Changing a minibinder against a Shouchella clausii quinone oxidoreductase

The surface this binder covers belongs to the FMN-dependent NADH:quinone oxidoreductase of Shouchella clausii. One side of it is a helix presenting isoleucine, glutamine and tyrosine. The other is a pair of short strands joined by a turn, with a loop and a helical phenylalanine nearby. The binder is a helical miniprotein of 63 residues.

Target sequence: MATVLMINASDRLEQGVSVKMYNQFLNSYKEAHPNDTVEELNLFAEKLPYYGNTAITGQYKKAQGVELTGEEKEIVETIERYQEQFLNADKVVFAFPLWNFTVPAPLITYLSYLAQAGKTFRYTETGPVGLVGSKEVALLNARGGVYSNEEMAALEMAANLVRTTMAFWGITQPVEVIIEGHNAAPDQADAIISEGLENVKKAAVAF

Starting binder: SFAEYFDGLGDDERHDLAHRLLMRAIREGPEALSPEQAEVVHIIENTDHAFILAVYAHARRKQ

Modelled complex:
Amino acid sequence: MATVLMINASDRLEQGVSVKMYNQFLNSYKEAHPNDTVEELNLFAEKLPYYGNTAITGQYKKAQGVELTGEEKEIVETIERYQEQFLNADKVVFAFPLWNFTVPAPLITYLSYLAQAGKTFRYTETGPVGLVGSKEVALLNARGGVYSNEEMAALEMAANLVRTTMAFWGITQPVEVIIEGHNAAPDQADAIISEGLENVKKAAVAF
Amino acid sequence: SFAEYFDGLGDDERHDLAHRLLMRAIREGPEALSPEQAEVVHIIENTDHAFILAVYAHARRKQ
Repeated sequence: MATVLMINASDRLEQGVSVKMYNQFLNSYKEAHPNDTVEELNLFAEKLPYYGNTAITGQYKKAQGVELTGEEKEIVETIERYQEQFLNADKVVFAFPLWNFTVPAPLITYLSYLAQAGKTFRYTETGPVGLVGSKEVALLNARGGVYSNEEMAALEMAANLVRTTMAFWGITQPVEVIIEGHNAAPDQADAIISEGLENVKKAAVAF
Repeated sequence: SFAEYFDGLGDDERHDLAHRLLMRAIREGPEALSPEQAEVVHIIENTDHAFILAVYAHARRKQ
């Protein structure tokens, strides 16, 4: 029995292709893995204070046994809840669109909460090592344009951001399902999305 | 302050010092650093991964 954390990083509801990918994965996973526990996290429904100096200082002061201010304590406790949720999951699924070259802002904040030395990675005498490489991760990304060509690949900073982050934390071969081009070719959008959702189903069954 | 001193070093000196502090914290524990050194290491460890990777690359080139 595994615990799976499903992360929705969009507020576009059923209109969003990444939300369709999220729901398809969720439903297919539950059918294929009926004994697993699924925990959902809808990032736009969360209150996610910015990761900034108050959080950084609060984490440092806590490590030193120094009393935190009320603001520092509040943000540190918030971060630790999300860290524990992520660290306790055996499998994690990120569903996200490409907005303005990258991921929606709540996902950036969420990833910032998790990026702590001693939690997801650490430094050793020979370099950094990831600490969560035993987790299985899936990336479900929707992007209206086509980015899988040489000219546009450098502008694709959504899947690349999450993939690079996972790799730094030790997860070097996440499952990736990408739906792209549905806005660039409207006449083909239904076929593109339908094929992509079938790939999401296959990924969820195998996950 | 140590942070001001650290930020004022040339690149090679900053990389060397960062590497020494990081190795000391790894080998002897973070308590081996002064409080001001530990704060600087904490900040760069948790926020500046590109700098840390450059620190390792710099140290490797000197071997």

All structures and outcomes here are computed predictions, and none is measured in an experiment.

In the starting model, binder helix 2 lies against target Y123, T124 and E125. Helix 3 runs past target Y60, Q59 and I56 toward A117, and helix 4 covers the target's strands and F168. Each mutant is made from the best design so far, and every change is to the binder.

Mutant 1. The likely effect of P35→F, N46→L, I52→V and L53→M together is that predicted binding gets weaker. Beforehand, the backbone of P35 hydrogen-bonds to target Y60, N46 bonds to the backbone of target A117, and I52 and L53 rest against target Y123 and P128, respectively. The mutant cannot be placed reliably on the target, so its contacts are unknown. Leucine cannot make asparagine's side-chain hydrogen bond, which is one possible cost, but any of the changes could be responsible. None is kept.

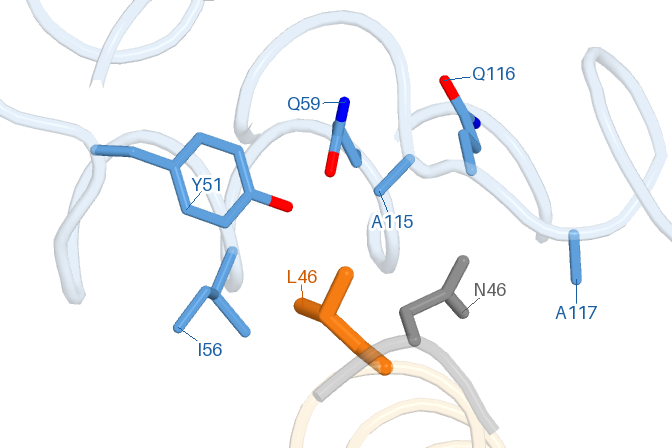
Binder change N46→L near target Y51, A115, Q116 and A117, with the old side chain gray, the new one orange and target residues blue. Throughout, dashed lines are the polar contacts of just the one model drawn; some don't hold up in repeat predictions, and the text doesn't count them.

Mutant 2. With the starting design as the baseline, M23→I, A32→G, H42→F and Y56→F lower predicted affinity. M23 originally touches target E125, H42 meets target Q59 and Y60, and A32 sits in a loop without a lasting target partner. Binder Y56, in helix 4, lies across target Y123, T126, G127 and P128 and hydrogen-bonds to the backbone of T124. Phenylalanine keeps the ring but lacks the hydroxyl, which may matter here, although the mutant gives no dependable structure to check. The set is dropped.

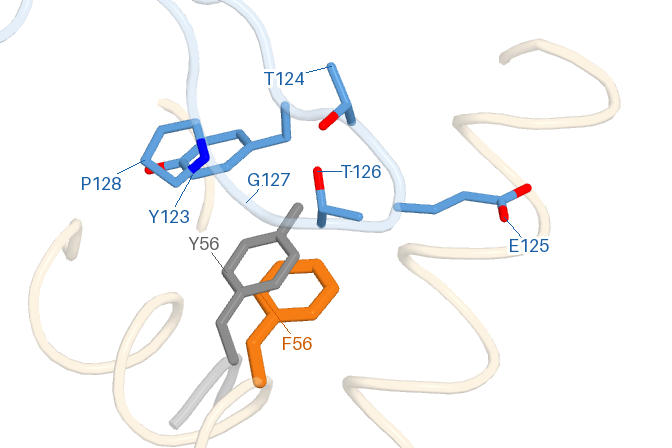
Binder change Y56→F beside the target stretch from Y123 to P128.

Mutant 3. The combination of E39→F, H42→F, N46→Q and H49→P seems to hurt predicted binding. It alters much of the interface at once: E39 against target Y60, H42 against target Q59 and Y60, and N46 at target A117. It also replaces H49, which touches target F121 and F168 and hydrogen-bonds to Y123. How the mutant sits is uncertain, and the loss cannot be assigned to a single change. The starting design stays.

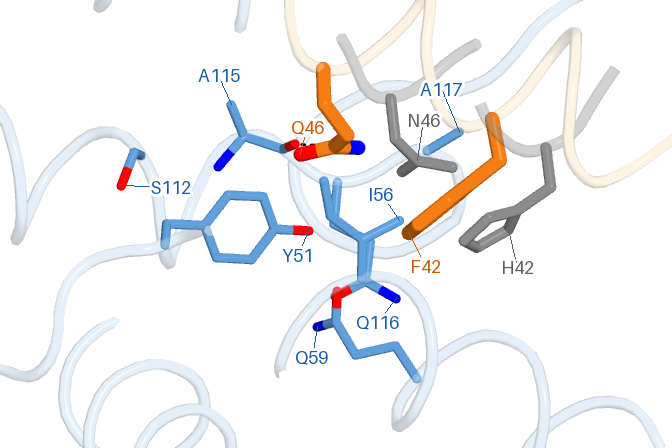
Binder changes H42→F and N46→Q, with target I56, Q59, Q116 and A117 among the residues drawn.

Mutant 4. Probably, H42→F alone leaves the modelled binder holding the target about as tightly. The new ring in helix 3 keeps histidine's contacts with target Q59 and Y60 and also reaches I56. Elsewhere, binder A38 meets target Q64, binder I43 meets target I56, and binder E45 gains a backbone hydrogen bond with target Y123. Extra contacts evidently need not improve a design. The change is not kept, but it seems unlikely to explain mutants 2 and 3 by itself.

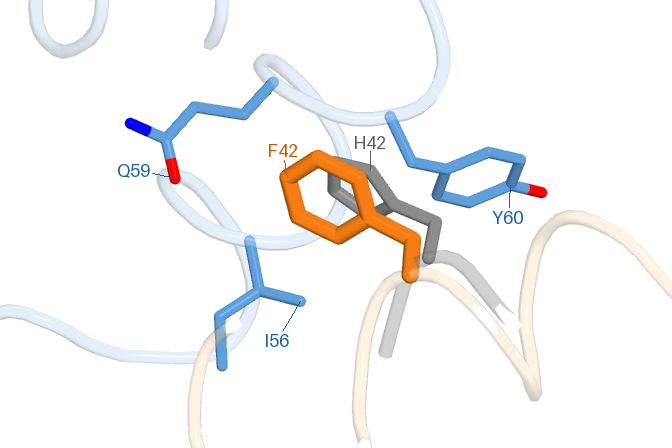
Binder change H42→F with target I56, Q59 and Y60.

Mutant 5. The expected effect of E45→Y is that binding gets weaker. The glutamate, in helix 3, lies against target A117 and Y123, whereas the tyrosine mutant has no trustworthy placement. A bulky, rigid ring may fit poorly where a flexible chain lies between the target's loop and strand. E45 stays.

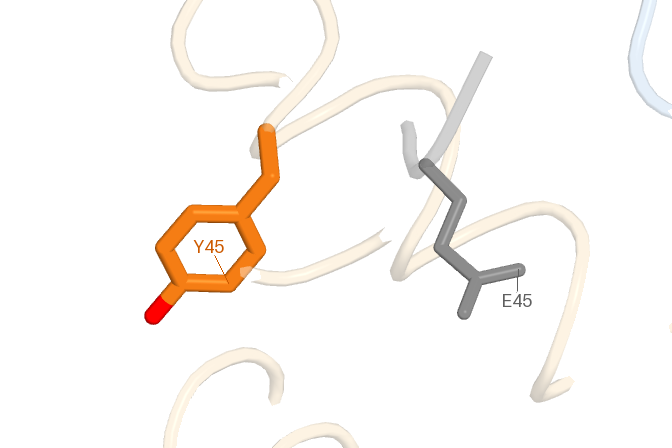
Binder change E45→Y, with the old binder laid onto the new pose and no target residue close enough to draw.

Mutant 6. Relative to the best design so far, I52→A lowers computed affinity. I52, in helix 4, presses against target Y123, and with alanine there the model no longer settles on a clear binding position. Because this change comes alone, it suggests that the target tyrosine needs more nonpolar surface than a methyl group offers. The change is discarded.

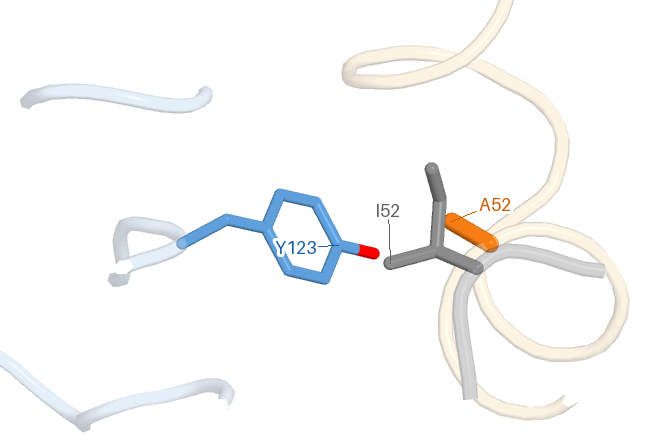
Binder change I52→A next to target Y123.

Mutant 7. L22→V seems not to matter for predicted binding. The leucine in helix 2 only grazes target Y123, and the shorter valine makes no consistent contact. Binder I26 gains contact with target E125, A38 with target Q64, and E45 a backbone hydrogen bond with target Y123, while binder Y56 loses touch with target P128. These shifts appear to be minor or to cancel, and L22 is retained.

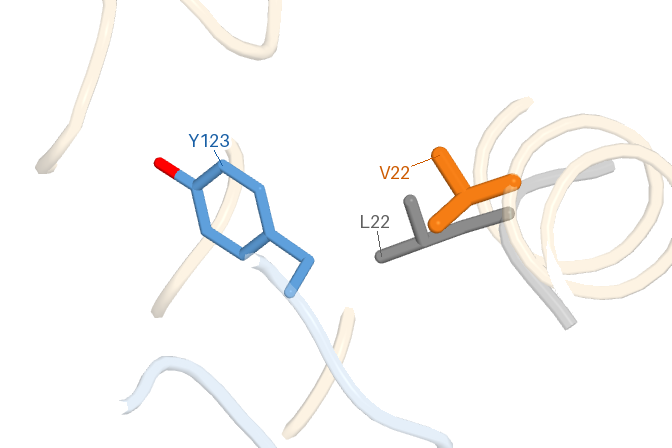
Binder change L22→V near target Y123.

Mutant 8. Together, H42→F, E45→M, H49→P and A54→E probably leave the binder attached more tightly, according to the prediction. F42 keeps the contacts with target Q59 and Y60. M45 no longer meets target A117 in this model, but lies against Y123 and makes a backbone hydrogen bond with it. P49 stays on target F168 while giving up histidine's contact with F121 and its hydrogen bond to Y123. Position 54 has no regular target contact before or after. Proline often suits the start of a helix and might steady helix 4, but no change can be credited alone, and H42→F by itself is neutral. All four are carried forward in the new best design so far.

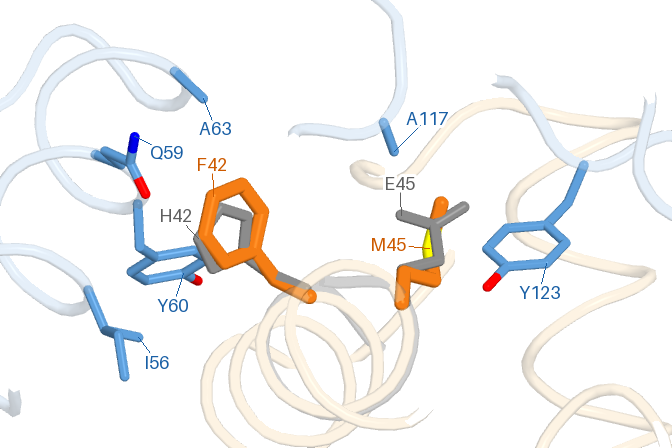
Binder changes H42→F and E45→M, with target residues including Q59, Y60, A117 and Y123.

Mutant 9. With A38→M, predicted binding gets neither stronger nor weaker. Alanine in helix 3 brushes target Y60, and methionine merely brushes Y60 and Q64. The position appears to lie on the rim of the interface, where a longer side chain buries little more surface. A38 stays.

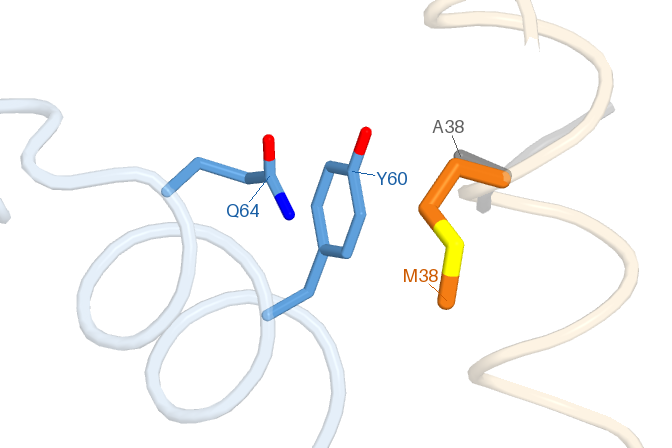
Binder change A38→M with target Y60 and Q64.

Mutant 10. Against the best design so far, Y56→K reduces modelled affinity. The change removes the ring that covers target Y123, T126, G127 and P128, along with the hydroxyl available to bond to the T124 backbone, and the mutant's position becomes uncertain. Lysine can donate hydrogen bonds, but its flexible, charged chain is probably a poor substitute for a flat ring on this turn. The tyrosine is kept.

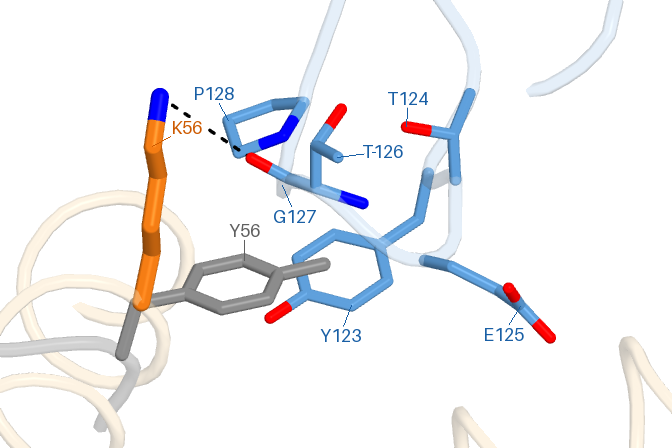
Binder change Y56→K beside target Y123, T124, T126, G127 and P128.

Mutant 11. The set A38→F, F42→L, I43→V and I52→W appears to harm binding in the prediction. F38 now rests on target Y60, A63 and Q64, and V43 sits more firmly on target I56. L42, however, keeps only target Y60 and loses Q59. W52 still meets target Y123, while binder L22 moves onto that tyrosine and binder I26 shifts from it to target E125. Losing the ring at 42 or crowding position 52 could be costly, but the contacts do not settle the cause. None of these changes is kept.

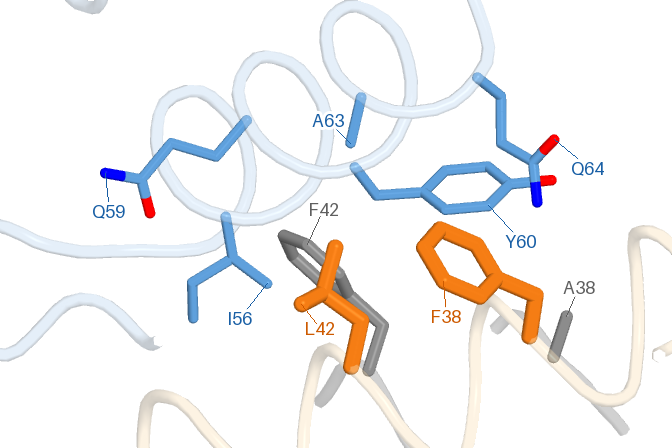
Binder changes F42→L and A38→F with target I56, Q59, Y60, A63 and Q64.

Mutant 12. H15→Y is expected to leave the binder gripping the target more tightly. Neither histidine nor tyrosine at this helix 2 position makes a lasting target contact, so the contacts do not explain the gain. An effect on the binder's own fold is one possibility. Y15 joins the best design so far.

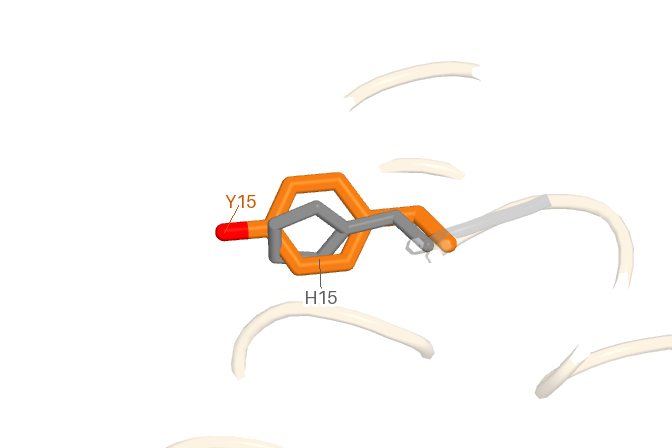
Binder change H15→Y, with no target residue near enough to be drawn.

Mutant 13. The likely result of M45→E, a return to the starting residue, is that computed binding stays about the same. Both side chains lie against target Y123. Binder F42 and I43 also pick up target I56, and binder R60 hydrogen-bonds to the backbone of target T126. Read with mutant 5, this suggests that a slim, flexible shape matters more than charge at 45, and that methionine is not essential to the gain in mutant 8. M45 remains.

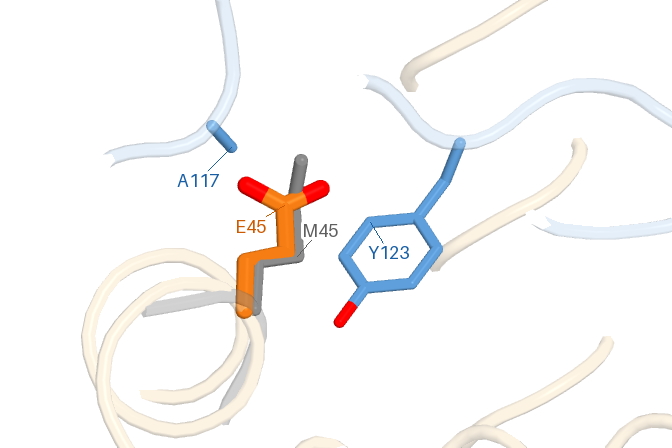
Binder change M45→E with target A117 and Y123.

Mutant 14. With the best design so far as the baseline, A18→L, M45→E, P49→H and Y56→F sharply lower predicted affinity. Beforehand, A18 has no steady partner on the target, M45 touches target Y123, P49 touches target F168, and Y56 covers the target's turn and bonds to the T124 backbone. No reliable arrangement emerges afterward. M45→E is neutral alone, and Y56→F also appears in mutant 2, so the missing hydroxyl is again a suspect, though the changes at 18 and 49 may contribute. The set is rejected.

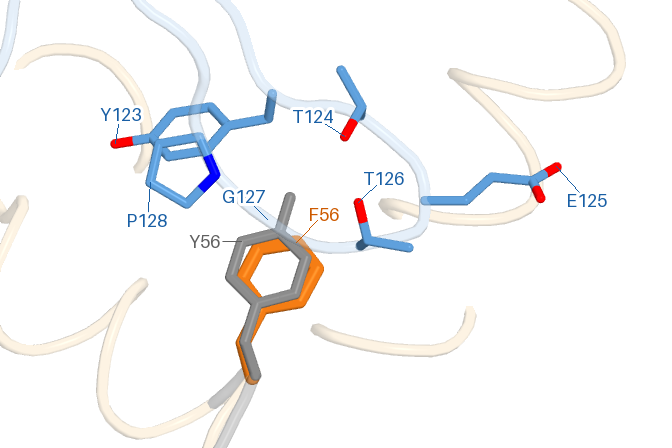
Binder change Y56→F with target residues Y123 through P128.

Mutant 15. Combining V40→A, M45→E, N46→Q and P49→H seems to hurt modelled binding. Q46 keeps the bond to the target A117 backbone, adds bonds to target Y51 and the A115 backbone, and touches Q116. H49 keeps target F168 and regains F121 and the hydrogen bond to Y123. E45 stays on target Y123, binder F42 gains target I56, and position 40 remains without steady contact. This richer set of contacts does not explain the loss. Burying polar groups carries a cost, and alanine at 40 might loosen the binder's fold, but neither idea is isolated here. Nothing is carried forward.

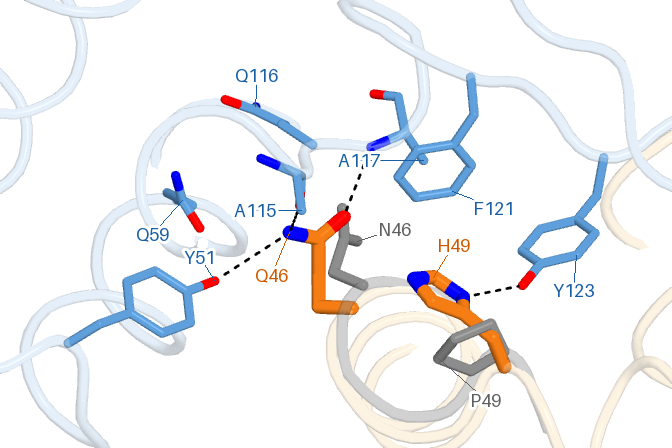
Binder changes N46→Q and P49→H, with target residues including Y51, A115, A117, F121 and Y123.

Mutant 16. Probably, I52→M makes predicted binding slightly tighter. Methionine lies against target Y123 as isoleucine does, while binder L22 closes onto that ring and binder I26 trades it for target E125. The same shifts accompany W52 in mutant 11, so they do not guarantee a gain. Methionine may supply the nonpolar bulk that alanine lacks while adapting more easily than tryptophan. The change is kept.

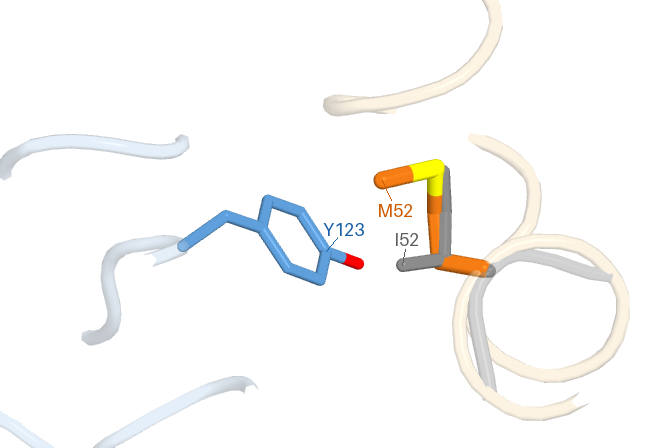
Binder change I52→M next to target Y123.

The best design overall is mutant 16, which carries H15→Y, H42→F, E45→M, H49→P, I52→M and A54→E. It is predicted to be far better than the starting binder, and its interface is modelled with moderate confidence.

Final binder: SFAEYFDGLGDDERYDLAHRLLMRAIREGPEALSPEQAEVVFIIMNTDPAFMLEVYAHARRKQ

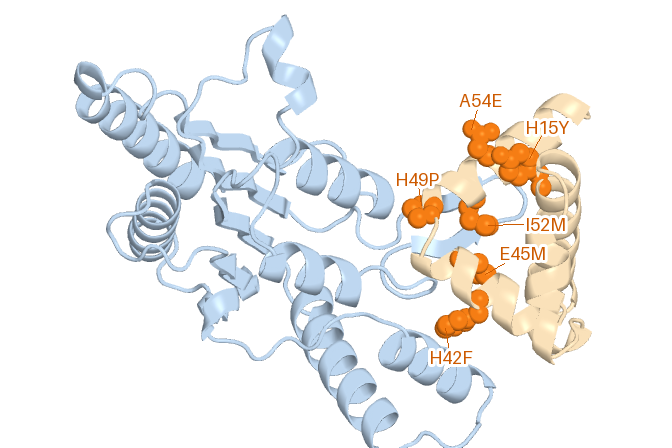
The whole final complex, with the target pale blue, the binder pale orange and the side chains that differ from the start as orange spheres.

The predictions favor a binder that surrounds target Y123 and covers the turn beside it. At binder position 56 they favor tyrosine, with a ring to lie on the turn and a hydroxyl for the target T124 backbone. Position 52 does best with a sizeable nonpolar chain, methionine slightly ahead of isoleucine, and position 45 accepts flexible methionine or glutamate. Binder L22, M23, I26 and L53 complete this patch, and R27 forms a salt bridge with target E125, although its importance is untested.

Across the rest of the site, the favored design sets binder P35, E39 and F42 against target Y60, with histidine about as good at 42 in the starting background. It keeps N46 for the target A117 backbone and P49 against target F168, the proline being supported only in combination. Tyrosine at 15 helps without steady contact. The predictions argue against alanine at 52, tyrosine at 45 and lysine at 56 and, less directly, against phenylalanine at 56 or replacing N46. They give no reason to enlarge position 38 or to add contacts for their own sake.